The target is a conserved protein from Sulfolobus acidocaldarius.

Target sequence: MTTIKADTLKKLMDAKKLLSDGIIEEGDKIIKELAKSSPRDEYNWFICNIVDTISCDTLFVVLEDIGSNFDLSKCQNLRTIINCGIKLNINSKYFDMALDYLTAQGKKEQLEDISKNLFKLNEQPKPEIVIKIANALKKIGSTREANDLMNEACKRGIKDACASVVVGTTKWT

Starting binder sequence: MSEEKEQALATLYLILFHLFFKRNNISEEEKKRLIRRTEREIEIVEKTDDEEELRRMKKDGLKRLAPLEAQ

Folding the sequences together gives this model.
């Protein structure tokens, strides 16, 4: 059984209703206020259960406030964290953790979908983000999709994707 | 607020959370019905100080919550 207080849950529900009604700024404000409190069991559960529903900006603020003890193993949609990192050009440890965990879970289809939509989310992503996603695709066995991603990045002017670039511990060719 | 009232409210808000925000196989019409029912139960719990009634509502709520959490 969760140990989340009723008042915290009520505030979460109020924020979610505001977000669902399109009152984004007020909903995000409540989420940010809840996250600024001292870390508690409530914040790990709360973040993992609302990842899909908060703005990308608010998501990363909240993740940074919780700190390094955040446990992603219970999170419902790690893909949302990755997509937000792409959209905002945020190359943070939480982007890395979400990507690594998705890869370890064998979520091949989700990772391939992320790569397919990468340039729709951000026309000029940081090269590091593209390379990290290509490496994850290669680790999960989606080598064709990794090559396709790097080739598309190269066509778009990301020069690190064009040549025999070292990707992790191996050369990219 | 008593411990039983706190736990009953937390249980009912968790049910709402699953109905609103978690993937489930419940039709939109049934979700609306369950949400309205749960909101009414929250109002009852907020207004009652009868500890035996609060325990019954908590127990009922935990029964409803279990299948939602199992998904």
């Amino acid at each position: 059984m969760t140990t989340i207080k009723a008042d915290t849950l009520k505030k979460l529900m109020d924020a979610k209703k505001l977000l669902s009604d399109g009152i984004i700024e007020e909903g995000d404000k409540i989420i940010k206020e809840l996250a600024k409190s001292s870390p508690r069991d409530e914040y790990n559960w709360f973040i993992c259960n609302i990842v899909d529903t908060i703005s990308c900006d608010t998501l990363f603020v909240v993740l940074e406030d919780i700190g390094s003890n955040f446990d992603l193993s219970k999170c419902q949609n790690l893909r949302t964290i990755i997509n937000c990192g792409i959209k905002l050009n945020i190359n943070s440890k939480y982007f890395d953790m979400a990507l690594d965990y998705l890869t370890a879970q064998g979520k091949k289809e989700q990772l391939e979908d992320i790569s397919k939509n990468l340039f729709k989310l951000n026309e000029q992503p940081k090269p590091e983000i593209v390379i990290k996603i290509a490496n994850a695709l290669k680790k999960i066995g989606s080598t064709r999709e990794a090559n396709d991603l790097m080739n598309e990045a190269c066509k778009r002017g990301i020069k690190d994707a064009c040549a025999s670039v070292v990707v992790g511990t191996t050369k990219w060719t | 607020m008593s411990e039983e009232k706190e736990q009953a409210l937390a249980t009912l808000y968790l049910i709402l959370f699953h109905l609103f925000f978690k993937r489930n196989n419940i039709s939109e019409e049934e979700k609306k019905r369950l949400i309205r029912r749960t909101e009414r139960e929250i109002e009852i719990v907020e207004k009652t100080d009868d500890e035996e009634e609060l325990r019954r509502m908590k127990k009922d709520g935990l029964k409803r919550l279990a299948p939602l959490e199992a998904q």

All structures and binding outcomes here are predictions drawn from modelled interfaces, and none has been measured.

The first round changes binder lysine 22 to leucine, and the variant's predicted binding parallels that of the starting design. From its loop, Lys22 hydrogen-bonds to target Asn49. Leucine cannot make that bond and instead lies against target Trp45 and Asn49, while binder Phe17 loses touch with Asn49. The gains and losses appear to cancel, and the starting design remains the current lead.

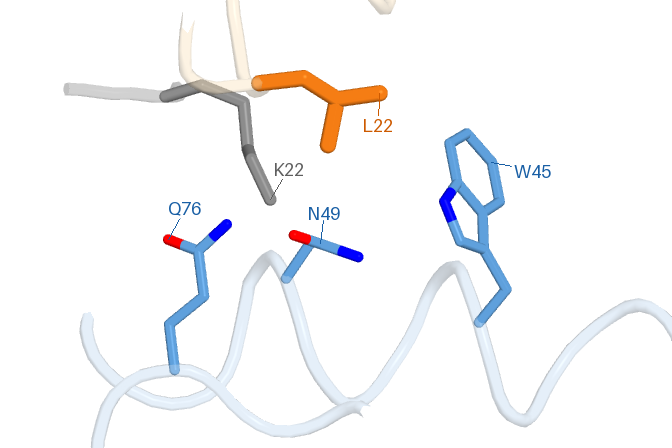
Lysine 22 to leucine near target Trp45, Asn49 and Gln76, with the old side chain gray, the new one orange and target residues blue. In every panel, a dashed line is a polar contact in that particular model; the text goes by what most predictions agree on, which may be fewer bonds.

Round two combines glutamate 6 to leucine, leucine 14 to isoleucine, lysine 22 to arginine and glutamate 69 to asparagine. Relative to the current lead, the set is likely detrimental to binding. No reliable pose emerges, so the cause is uncertain. Leucine cannot reproduce Glu6's hydrogen bond to the backbone of target Ala6, and isoleucine reshapes the side chain resting on target Leu9 and Trp45. All four are dropped.

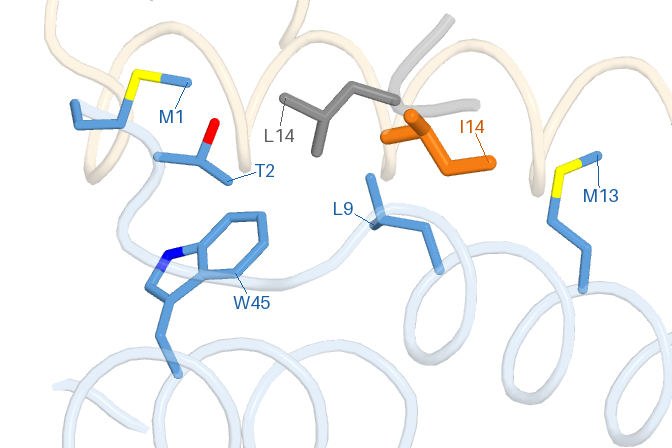
Leucine 14 to isoleucine, with target Met1, Thr2, Leu9, Met13 and Trp45.

If the binder next acquires glutamate 6 to alanine, phenylalanine 17 to tyrosine, phenylalanine 20 to glycine and phenylalanine 21 to aspartate, the complex is expected to be less stable. The model cannot place this variant with confidence. All three phenylalanines contact target Met13, so removing two rings and making the third more polar may weaken that hydrophobic cover, though no single replacement can be blamed. The current lead stands.

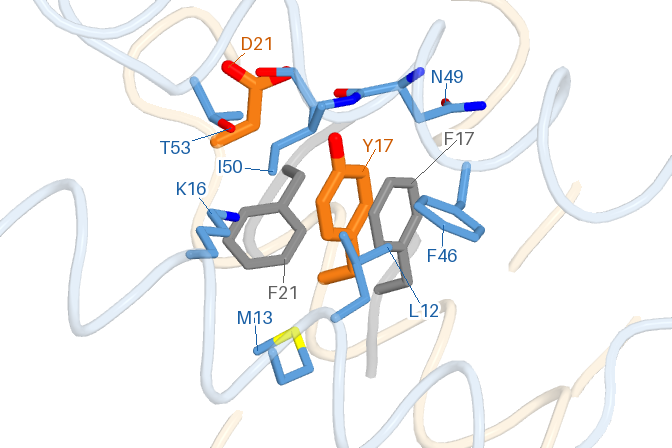
Phenylalanine 17 to tyrosine and phenylalanine 21 to aspartate, with target Leu12, Met13, Lys16, Asn49 and Thr53.

With phenylalanine 20 to leucine in round four, predicted affinity is neither gained nor lost. The ring in the binder's first helix rests on target Met13, which the smaller leucine only grazes. That contact evidently contributes little, and Phe20 stays in the current lead.

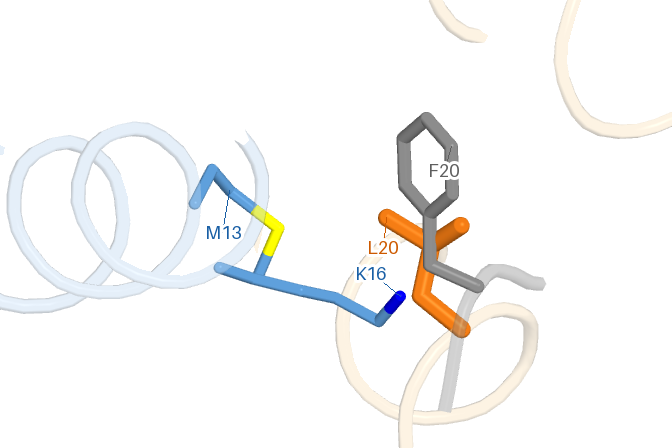
Phenylalanine 20 to leucine, with target Met13 and Lys16.

Round five changes glutamate 6 to tyrosine, and the variant's modelled binding underperforms the current lead. A bulky ring takes the place of the carboxylate that bonds to the backbone of target Ala6. It may fit poorly there, but without a trustworthy pose this is conjecture. The replacement is discarded.

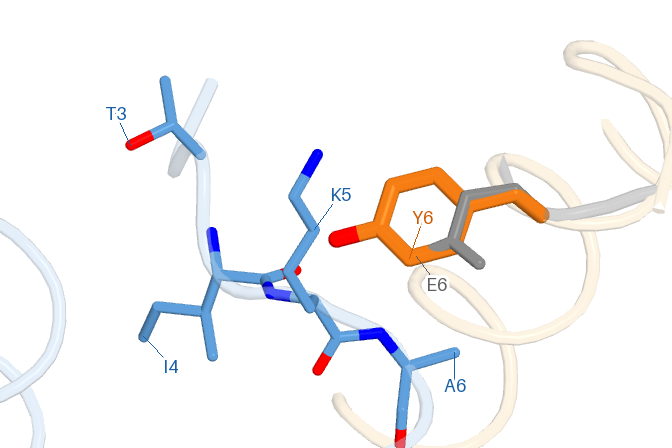
Glutamate 6 to tyrosine, overlaid on the earlier design's pose, with target Thr3, Ile4, Lys5 and Ala6.

Leucine 9 to arginine, in round six, is likely beneficial for binding. Binder Leu9, in the first helix, hardly reaches target Ala6. The longer arginine lies against that alanine and forms a salt bridge with target Asp7, which plausibly explains the gain. Binder Phe20 also picks up target Lys17, and Phe21 picks up target Leu12. This variant becomes the current lead.

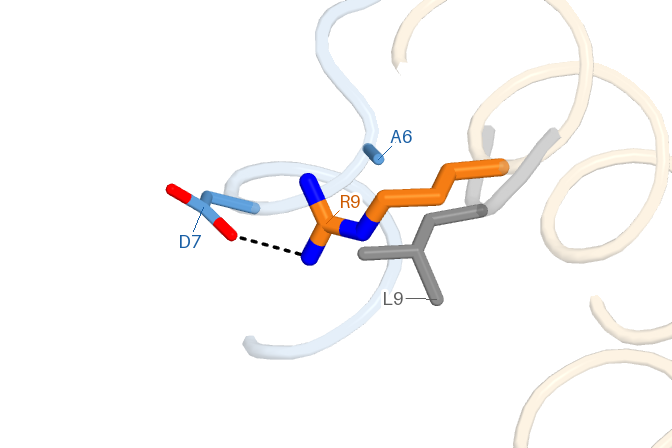
Leucine 9 to arginine, with target Ala6 and Asp7.

Given alanine 10 to phenylalanine, tyrosine 13 to phenylalanine, phenylalanine 20 to aspartate and lysine 22 to serine in round seven, the complex is predicted to be far less stable. No convincing arrangement is found. Binder Ala10 sits against target Ala6, where a ring could crowd the helix away. Tyr13, which covers target Ala6, Leu9 and Lys10, also loses its hydroxyl, and serine may be too short to reach target Asn49. These effects cannot be separated, and the set is left behind.

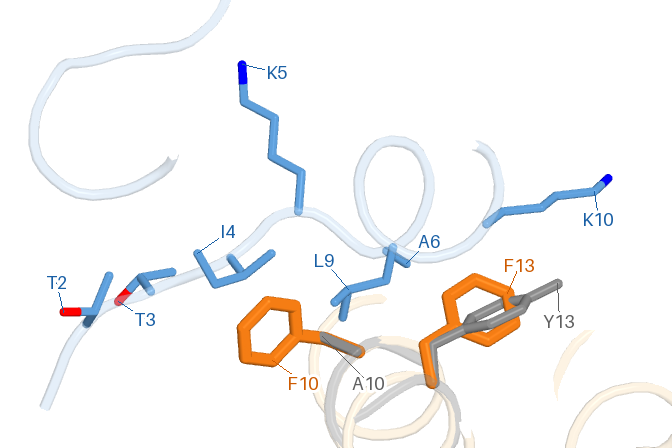
Alanine 10 and tyrosine 13 each to phenylalanine, overlaid on the earlier design's pose, with target Ala6, Leu9, Lys10 and nearby residues.

As a result of leucine 14 to valine in round eight, much predicted affinity is lost. Binder Leu14 nestles against target Leu9 and Trp45, and the variant has no dependable pose. Valine is shorter and branches at its beta carbon, so it may both fall short of this hydrophobic patch and destabilize the helix. The current lead keeps leucine.

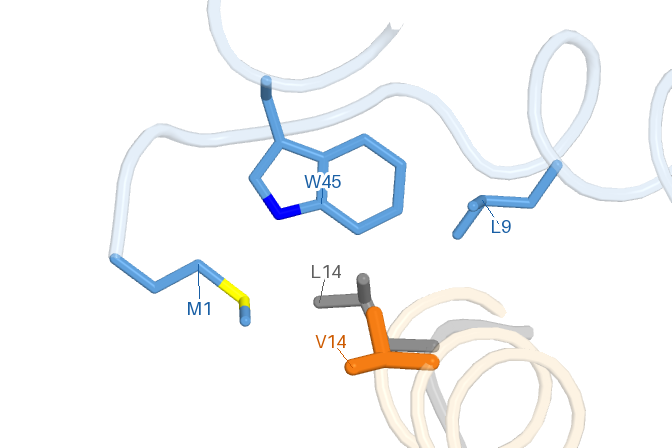
Leucine 14 to valine, with target Met1, Leu9 and Trp45.

Round nine brings tyrosine 13 to tryptophan, phenylalanine 17 to leucine, phenylalanine 20 to isoleucine and lysine 22 to tyrosine. The variant's computed binding falls far below the current lead's. Binder Tyr13 and Phe17 both lean on target Leu9, so enlarging one while shrinking the other might spoil their fit. With the pose uncertain, the contacts cannot settle this, and nothing is retained.

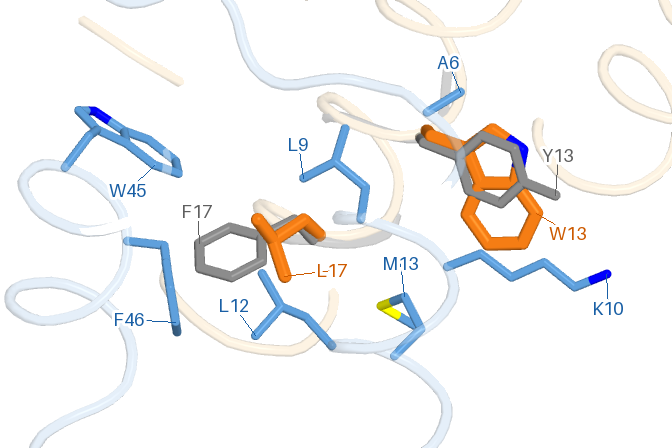
Phenylalanine 17 to leucine and tyrosine 13 to tryptophan, with target Leu9, Lys10, Met13, Trp45 and nearby residues.

In round ten, glutamate 6 to aspartate is likely detrimental to binding. In the current lead, Glu6 only brushes target Lys5 and Ala6, and the shorter aspartate brushes Ala6 alone. Binder Tyr13 also slips off target Ala6, and Phe20 off target Lys17. These small shifts explain the decline only loosely, and the variant is set aside.

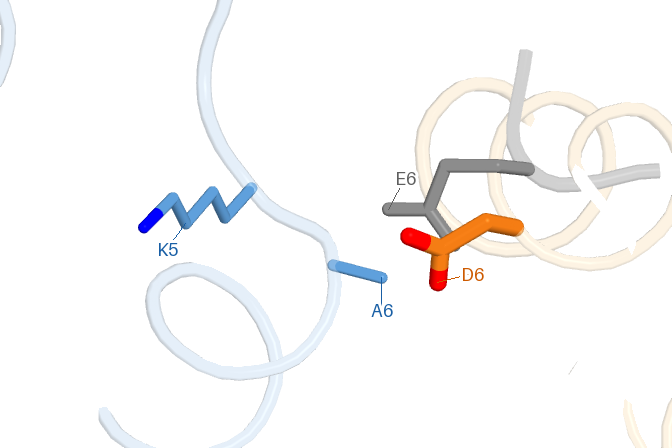
Glutamate 6 to aspartate, with target Lys5 and Ala6.

If the binder acquires glutamate 6 to aspartate, leucine 14 to methionine, phenylalanine 17 to isoleucine and phenylalanine 21 to asparagine in round eleven, the complex is predicted to be more stable. Asp6 remains marginal, while Met14 preserves the packing on target Leu9 and Trp45. Ile17 keeps target Leu9, Trp45 and Asn49, gives up Ile50, and adds Leu12, Met13 and Lys16. In the loop, Asn21 trades the ring's broad packing for a hydrogen bond to target Lys16 and contact with Asp52.

Meanwhile, binder Lys22 exchanges its bond to target Asn49 for packing on Asp52 and Thr53, binder Glu39 pairs with target Lys17, and binder Tyr13 leaves target Ala6. A polar loop may suit this charged edge, but the credit belongs to the combination, especially since Asp6 alone was unfavorable. All four replacements enter the current lead.

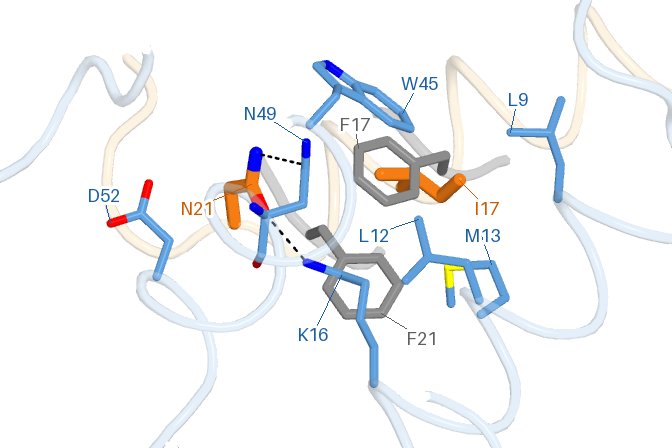
Phenylalanine 17 to isoleucine and phenylalanine 21 to asparagine, with target Leu9, Leu12, Met13, Lys16, Trp45, Asn49 and Asp52.

Through phenylalanine 20 to glutamate in round twelve, predicted affinity is gained. The ring lies on target Met13 and Lys17, whereas glutamate forms a salt bridge with target Lys16 and touches Thr53. Binder Tyr13 regains target Ala6, although Ile17 loses target Leu12, Lys16 and Trp45. Leucine made little difference here earlier, so charge pairing seems more valuable than hydrophobic bulk. Glu20 joins the current lead.

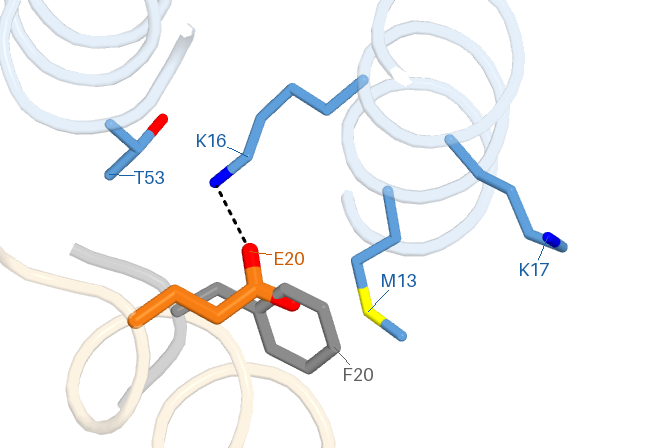
Phenylalanine 20 to glutamate, with target Met13, Lys16, Lys17 and Thr53.

Round thirteen changes aspartate 6 to glutamate, and the variant's predicted binding parallels the current lead's. In this background, either acid hydrogen-bonds to the backbone of target Ala6. Added packing of binder Ile17 on target Trp45 and binder Arg23 on target Asp52 brings no clear advantage. Comparison with round ten suggests that the preferred length depends on the surrounding sequence. Asp6 stays.

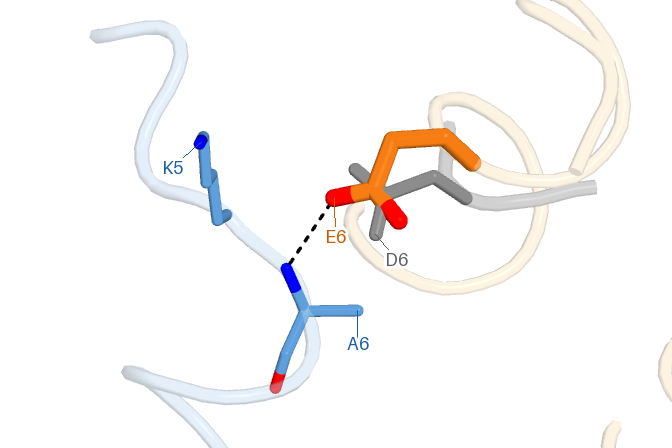
Aspartate 6 to glutamate, with target Lys5 and Ala6.

Round fourteen combines tyrosine 13 to glutamate, leucine 16 to threonine, glutamate 20 to methionine and arginine 23 to lysine, which together are likely very detrimental to binding. No credible pose results. The set removes the ring spanning target Ala6, Leu9, Lys10 and Met13, shortens another side chain on Met13, and eliminates the charge paired with target Lys16. Lysine could in principle keep Arg23's salt bridge to target Asp52. The individual costs are unknown, and the current lead is unchanged.

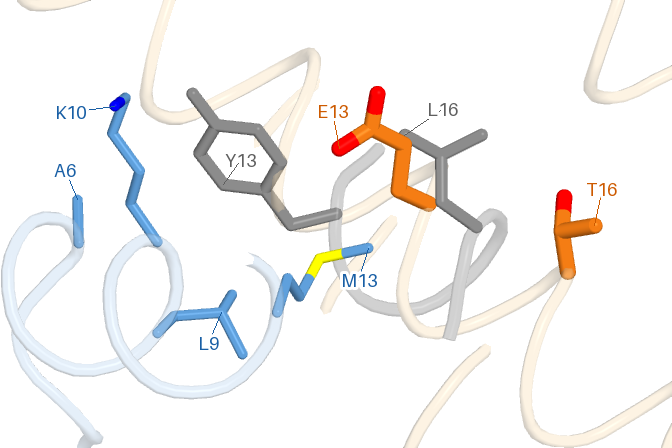
Tyrosine 13 to glutamate and leucine 16 to threonine, with target Ala6, Leu9, Lys10 and Met13.

With histidine 18 to glutamine in round fifteen, the complex is expected to be about as stable as before. Both side chains merely skim target Trp45 from the first helix, which suggests a peripheral position. His18 is kept.

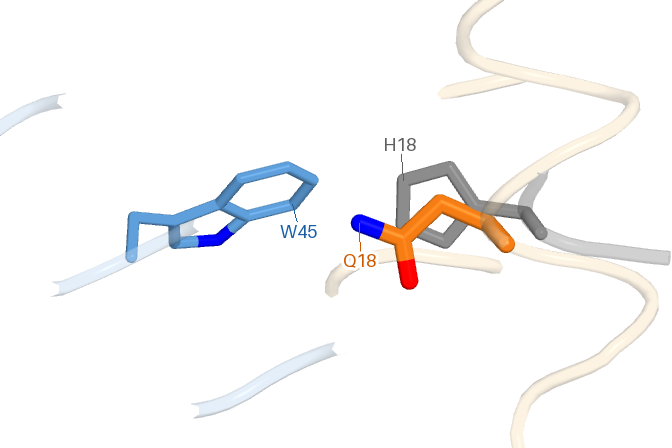
Histidine 18 to glutamine, with target Trp45.

The best design overall comes from round twelve and carries Asp6, Arg9, Met14, Ile17, Glu20 and Asn21. Its modelled interface is confident, and it is predicted to bind far better than the starting design.

Final binder sequence: MSEEKDQARATLYMILIHLENKRNNISEEEKKRLIRRTEREIEIVEKTDDEEELRRMKKDGLKRLAPLEAQ

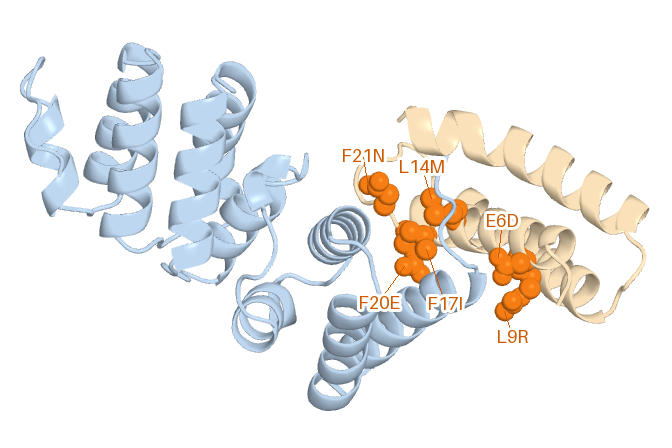
The whole final complex, with the target pale blue, the binder pale orange and side chains that differ from the start as orange spheres.

For this target, the predictions favor a helix with a hydrophobic center and complementary charges at either end. In the center, binder Tyr13, Met14, Leu16 and Ile17 together cover target Leu9, Met13 and Trp45. Position 14 appears to need a nonpolar side chain with the reach of leucine or methionine. At one end, an acid at binder position 6 bonds to the backbone of target Ala6, small Ala10 fits against that residue, and Arg9 pairs with target Asp7. At the other, binder Glu20 pairs with target Lys16, while the polar loop of Asn21, Lys22 and Arg23 engages target Asp52, with Lys22 also reaching Thr53 and the backbone of Ile54.

The predictions argue against valine at binder position 14 and tyrosine at position 6. They also suggest caution about adding bulk at position 10 or replacing Tyr13, although those changes were tried only alongside others.